Biochemist: The site on bacterial thiamine biosynthesis protein ThiS mixes greasy side chains with charged ones and polar backbone. How does a binder make up for the water it strips from such a surface?

The target sequence is: MQLNDLNGKTTIKVAGEEVSVNASDSVKDTLKRLLEEKGIDSFTILVDGAEVASTSDLPETFADHEIEVQRYVKAG

The starting 72-residue minibinder is: GLTKTFFFSEKYRPEWNGVKIDRVQLTADGDTATLRLYDENDNLVDTVTKPAAEKIPLVIGKDPFPFPLYPQ

Predicted starting complex, target first:
Amino acid sequence: MQLNDLNGKTTIKVAGEEVSVNASDSVKDTLKRLLEEKGIDSFTILVDGAEVASTSDLPETFADHEIEVQRYVKAG
Amino acid sequence: GLTKTFFFSEKYRPEWNGVKIDRVQLTADGDTATLRLYDENDNLVDTVTKPAAEKIPLVIGKDPFPFPLYPQ
């Protein structure tokens, strides 16, 4: 695939579900909203296939990054 | 050693010694497992160290914590 989707959108995974977001969307704000909507209490975050150790390691936007959130404690 | 980090969403943050915990880090170094608990400002609230062979049934608030997954 090219750098970003041609229409400025990209796909992330949240608890096994693909979610479409704008590449320019804030990662922190978007994940906070999605995690609350899906009732996810504890989780890990992967950026480009690597688990992050702190929210300060998160990119500002989804652009040029592959981001996945995995539910840790509960299987759906 | 190996370190795994777990985050809690704002609505579900557990309390530890009266402090809301935003993330925890579990480190396994040979026969020792160490849990570090951080608040939302990245302050270290507490550290718990146990032999890695022990299960650490940690209940923070009313939800079980995932520590029985480490160090199995």

Structural biologist: In general, by covering the greasy parts and giving buried polar groups new partners. Here every complex is a model and every binding outcome a prediction, with nothing measured. Each mutant is built from, and compared with, the best design so far, the incumbent.

Biochemist: What happens on changing binder phenylalanine 7 to glutamine?

Structural biologist: That is expected to hurt. The first strand loses an aromatic ring, but neither design has a reliable placement on the target, so contacts cannot explain it.

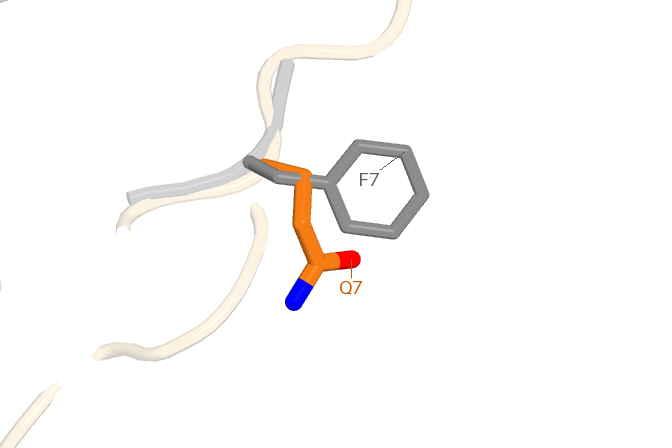
Phenylalanine 7 to glutamine, with the old binder overlaid on the new pose, the old side chain gray, the new orange, and no target residue (blue elsewhere) near enough to draw. Each close-up shows one of several predicted models, with close polar atoms joined by dashes; the description keeps to bonds found in a majority of the models.

Biochemist: And aspartate 63 to asparagine?

Structural biologist: Predicted binding is about the same, so the incumbent stays. This removes a charge from the binder's sixth strand, and the docking remains uncertain.

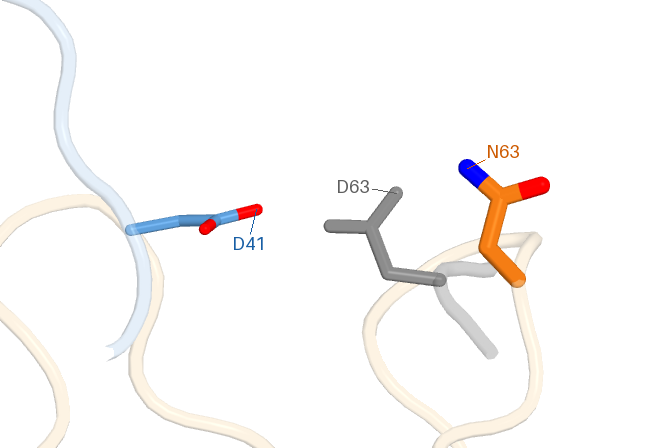
Aspartate 63 to asparagine, with target Asp41.

Biochemist: What about leucine 2 to lysine together with phenylalanine 65 to tyrosine?

Structural biologist: This mutant is predicted to bind better and becomes the incumbent. The first strand gains a charge, the sixth a hydroxyl, and the complex now has a credible arrangement. Neither new residue keeps steady contact with the target, however, so the gain is unexplained and belongs to the pair.

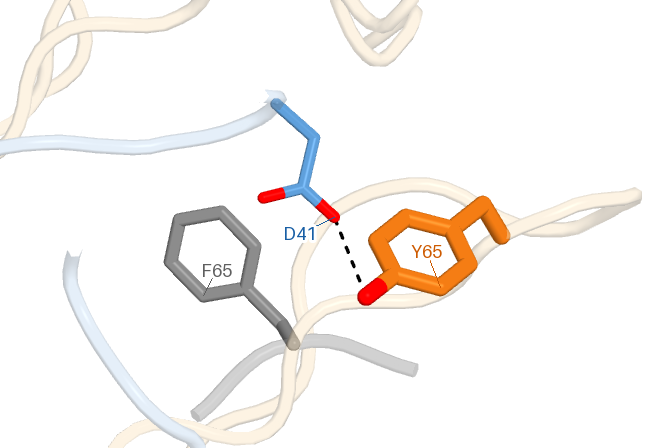
Phenylalanine 65 to tyrosine, with the old binder overlaid on the new pose beside target Asp41.

Biochemist: Phenylalanine 7 to isoleucine, with tyrosine 12 to lysine?

Structural biologist: That is expected to be a far weaker binder. In the incumbent, binder Phe7 makes a backbone-to-backbone hydrogen bond with target Phe43 and nestles against target Phe43, Ile45 and Val52, while binder Tyr12, in a loop, leans on target Asp41. The mutant has no dependable placement, and either change could be responsible.

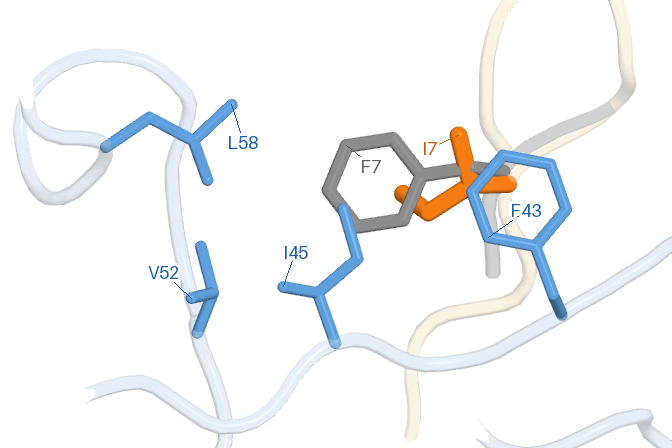
Phenylalanine 7 to isoleucine, overlaid on the earlier pose with target Phe43, Ile45, Val52 and Leu58.

Biochemist: How does phenylalanine 7 to tyrosine fare?

Structural biologist: It is predicted to bind far worse, and the docking becomes uncertain. Only a hydroxyl is added, so I infer that the hydrophobic patch around target Ile45 and Val52 lacks either room or a hydrogen-bond partner for it.

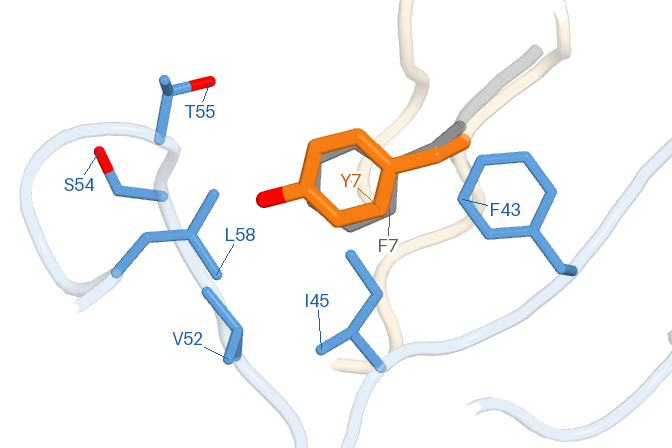
Phenylalanine 7 to tyrosine, among target Phe43, Ile45, Val52, Ser54, Thr55 and Leu58.

Biochemist: And phenylalanine 8 to glycine?

Structural biologist: That is expected to hurt greatly. Binder Phe8 rests against target Ser42, and with glycine no clear binding mode remains. Glycine removes the side chain and may also loosen the first strand.

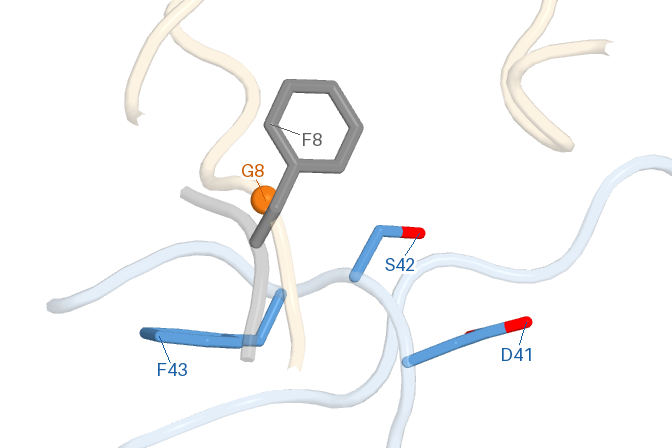
Phenylalanine 8 to glycine, overlaid on the earlier pose with target Asp41, Ser42 and Phe43.

Biochemist: What does aspartate 22 to glutamine do?

Structural biologist: Predicted binding hardly moves, and the change is not kept. Binder Asp22, on the second strand, has no lasting target contact, and glutamine only grazes target Thr55.

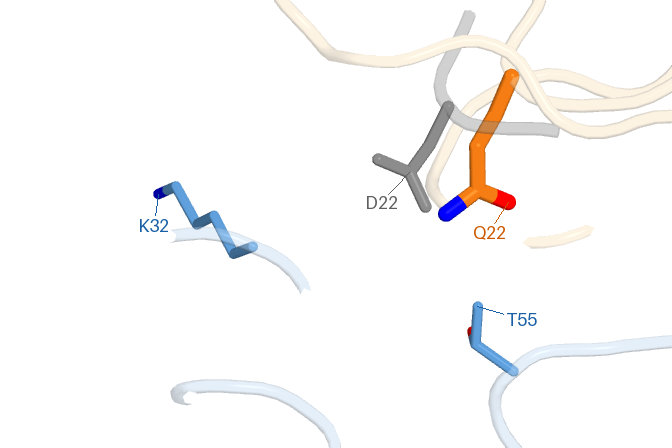
Aspartate 22 to glutamine, with target Lys32 and Thr55.

Biochemist: Phenylalanine 7 to proline, plus tyrosine 12 to tryptophan?

Structural biologist: A far weaker binder is expected, with no trustworthy docking. Proline lacks both the aromatic ring and the backbone amide hydrogen, so it could disrupt pairing with target Phe43. Its effect cannot be separated from that of a bulkier ring where the binder meets target Asp41.

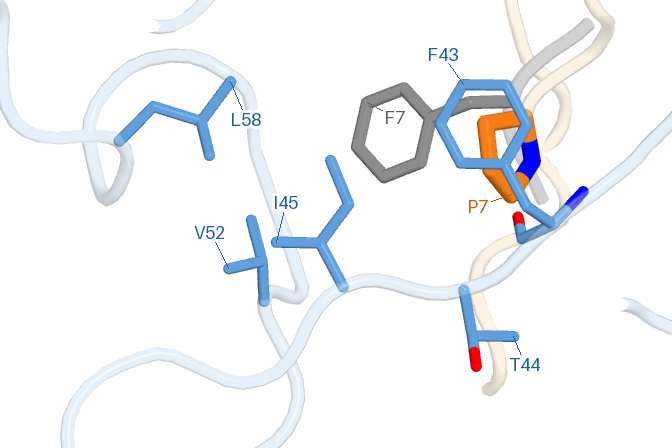
Phenylalanine 7 to proline, overlaid on the earlier pose with target Phe43, Thr44, Ile45, Val52 and Leu58.

Biochemist: What about tyrosine 12 to leucine alone?

Structural biologist: This mutant is predicted to bind worse. Its placement is unresolved, whereas the tyrosine lies against target Asp41. Perhaps a flat ring with a polar tip suits that charged loop better than a branched hydrocarbon.

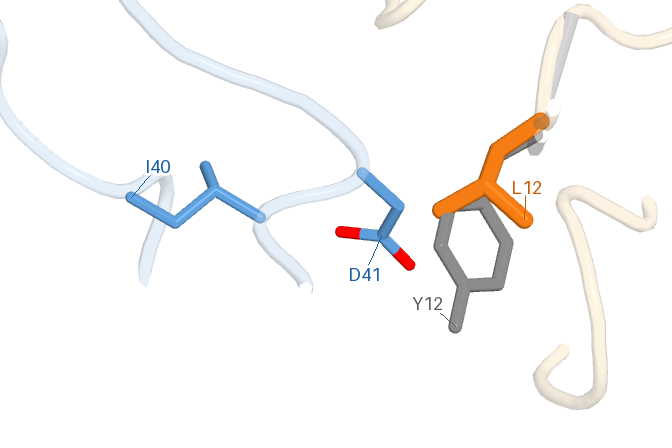
Tyrosine 12 to leucine, with target Ile40 and Asp41.

Biochemist: Serine 9 to glutamate, with glutamine 25 to glutamate?

Structural biologist: Together they are expected to hurt badly. Binder Ser9, in a loop, hydrogen-bonds to the backbone of target Ile40 and Asp41, and binder Gln25, on the second strand, to that of target Ala53. The mutant has no settled position. Glutamate side chains cannot donate hydrogen bonds and may be repelled by the target's acids, though neither change is isolated.

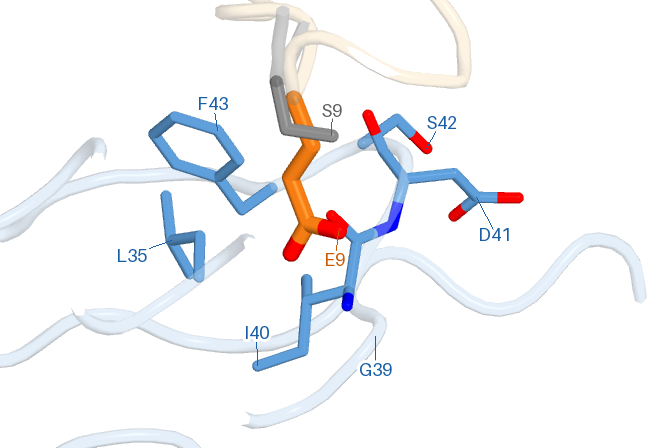
Serine 9 to glutamate, overlaid on the earlier pose with target residues including Ile40, Asp41 and Ser42.

Biochemist: And threonine 5 to valine, with glutamine 25 to glutamate?

Structural biologist: That pair is predicted to bind worse. Both original residues meet target Ala53, binder Thr5 by packing from the first strand and binder Gln25 by its hydrogen bond. The mutant's docking is uncertain, and this comparison cannot divide the blame.

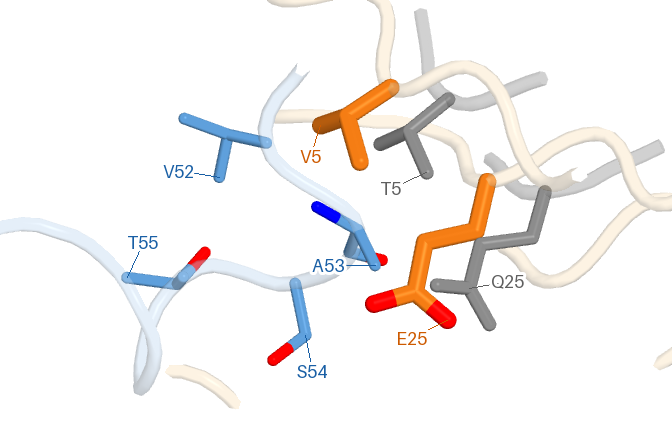
Threonine 5 to valine and glutamine 25 to glutamate, with target Val52, Ala53, Ser54 and Thr55.

Biochemist: How about phenylalanine 8 to aspartate?

Structural biologist: It is expected to be a much weaker binder, without a convincing placement. The ring covering target Ser42 gives way to a poor strand former, whose charge may also repel target Asp41.

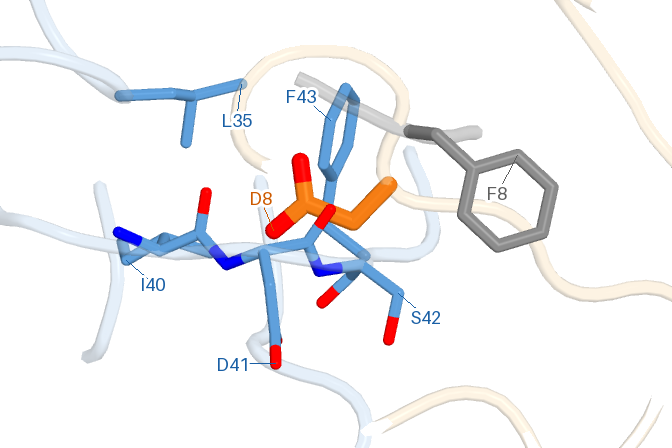
Phenylalanine 8 to aspartate, overlaid on the earlier pose with target residues including Asp41, Ser42 and Phe43.

Biochemist: Lysine 4 to arginine?

Structural biologist: That is expected to help, and it is carried forward. Binder Lys4, on the first strand, forms a salt bridge with target Glu51. Arginine keeps the bridge and also presses against that residue, while binder Thr5 gains a backbone hydrogen bond to it. The broad guanidinium group plausibly seats this end of the strand more snugly.

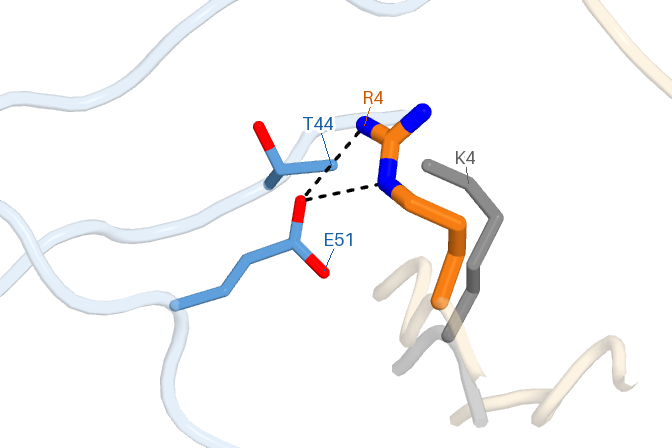
Lysine 4 to arginine, with target Thr44 and Glu51.

Biochemist: What of threonine 5 to histidine, with phenylalanine 7 to tryptophan?

Structural biologist: The mutant is predicted to bind far worse and loses its defined position. In the incumbent, binder Thr5 touches target Glu51 and Ala53, and binder Phe7 now reaches target Ser54 and Thr55 as well as the hydrophobic patch. Either larger side chain might overcrowd this stretch.

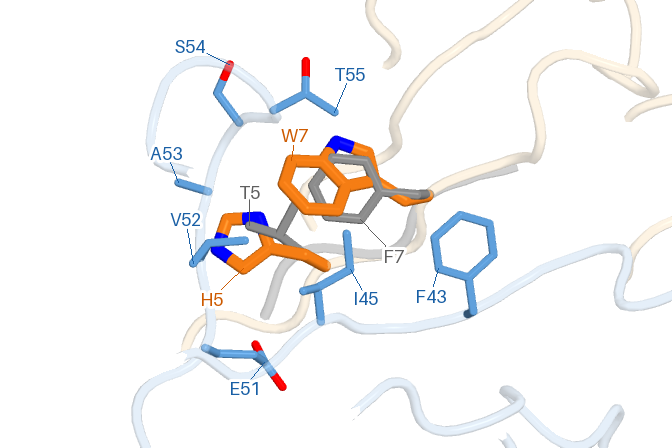
Threonine 5 to histidine and phenylalanine 7 to tryptophan, overlaid on the earlier pose with target residues including Phe43, Ile45, Val52 and Ala53.

Biochemist: And proline 68 to phenylalanine?

Structural biologist: Expected binding is essentially unchanged, so proline stays. This binder loop residue sits against target Tyr72, whereas phenylalanine merely brushes target Tyr72 and Ala75. The extra bulk apparently finds little to cover.

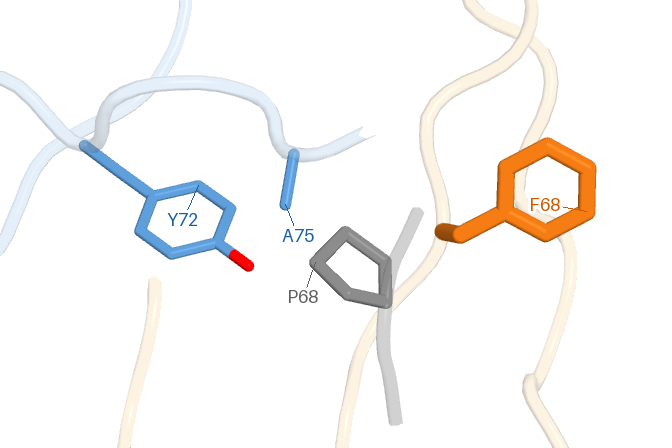
Proline 68 to phenylalanine, with target Tyr72 and Ala75.

Biochemist: What about threonine 5 to valine alone?

Structural biologist: It is expected to be a far stronger binder and becomes the incumbent. Valine keeps the packing against target Ala53, though the backbone hydrogen bond to target Glu51 goes. Binder Phe6 shifts from target Thr44 to Ser42, binder Glu10 and Pro57 gain contact with target Lys32 and Ala75 respectively, and binder Phe67 leaves target Tyr72.

Replacing a hydroxyl with a methyl probably suits the nonpolar alanine while preserving the branching that strands favor. That casts suspicion on glutamine 25 to glutamate in the earlier pair, although that mutant also lacks binder Arg4.

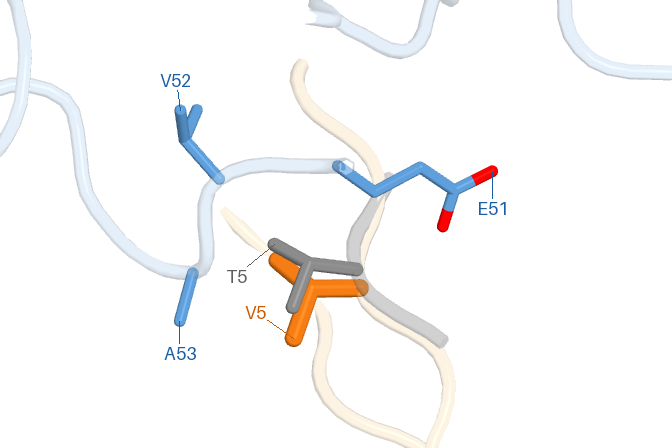
Threonine 5 to valine, with target Glu51, Val52 and Ala53.

Biochemist: Arginine 4 to glutamate?

Structural biologist: That is expected to hurt severely. Binder Arg4 bridges to target Glu51 and lies against target Tyr72, whereas the mutant cannot be placed reliably. Reversing the charge likely turns attraction into repulsion.

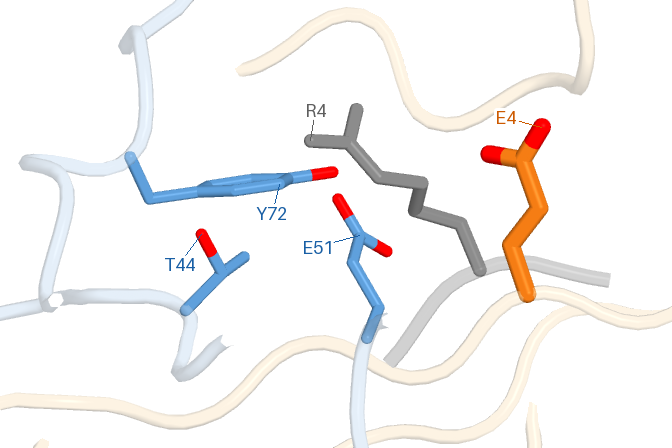
Arginine 4 to glutamate, overlaid on the earlier pose with target Thr44, Glu51 and Tyr72.

Biochemist: And phenylalanine 8 to methionine, with tyrosine 12 to glutamate?

Structural biologist: This mutant is predicted to bind much worse, with no clear docking. The rings against target Ser42 and Asp41 both go, and glutamate may repel that aspartate, but the separate costs are unknown.

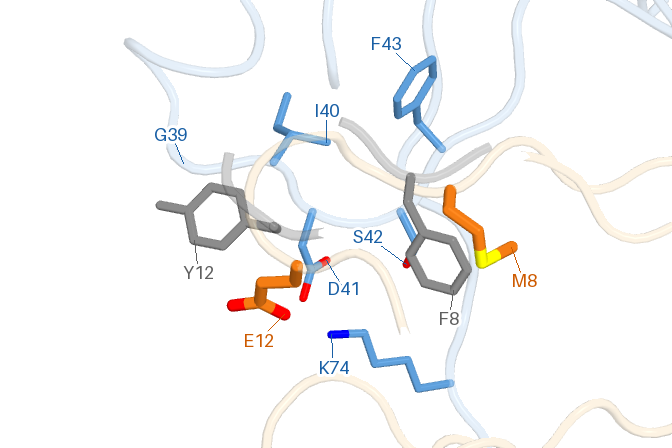
Phenylalanine 8 to methionine and tyrosine 12 to glutamate, overlaid on the earlier pose with target residues including Asp41, Ser42 and Lys74.

Biochemist: Which design ranks best overall?

Structural biologist: The one carrying leucine 2 to lysine, lysine 4 to arginine, threonine 5 to valine and phenylalanine 65 to tyrosine. It is predicted to bind far better than the start, with a confidently modelled interface.

Its sequence is: GKTRVFFFSEKYRPEWNGVKIDRVQLTADGDTATLRLYDENDNLVDTVTKPAAEKIPLVIGKDPYPFPLYPQ

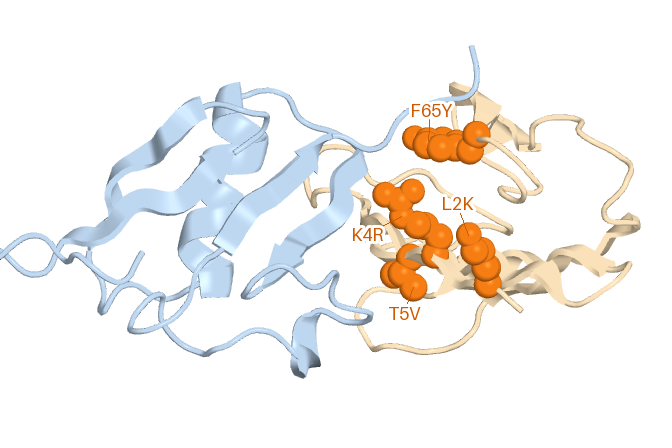
The whole final complex, with the target pale blue, the binder pale orange and side chains that differ from the start as orange spheres.

Biochemist: So what does this target want from a binder?

Structural biologist: The predictions favor an interface carried by the binder's first strand and the following loop. That means arginine at position 4 for target Glu51, a small nonpolar valine at 5 for target Ala53, and phenylalanine at 7, backbone-paired with target Phe43 and covering the hydrophobic patch. They also favor phenylalanine at 8 and tyrosine at 12 against target Ser42 and Asp41, and probably a small hydrogen-bonding serine at 9.

Around that core, the final model has salt bridges from binder Glu10 to target Lys32 and from binder Asp63 to target Lys74. Binder Arg23, Pro64 and Tyr65 hydrogen-bond to target Ala53, Ala75 and Ser42 respectively, although the individual worth of these contacts is not established.

The predictions disfavor acids at binder positions 4 and 8, losing the rings at 8 or 12, and replacing phenylalanine at 7, even with something as close as tyrosine.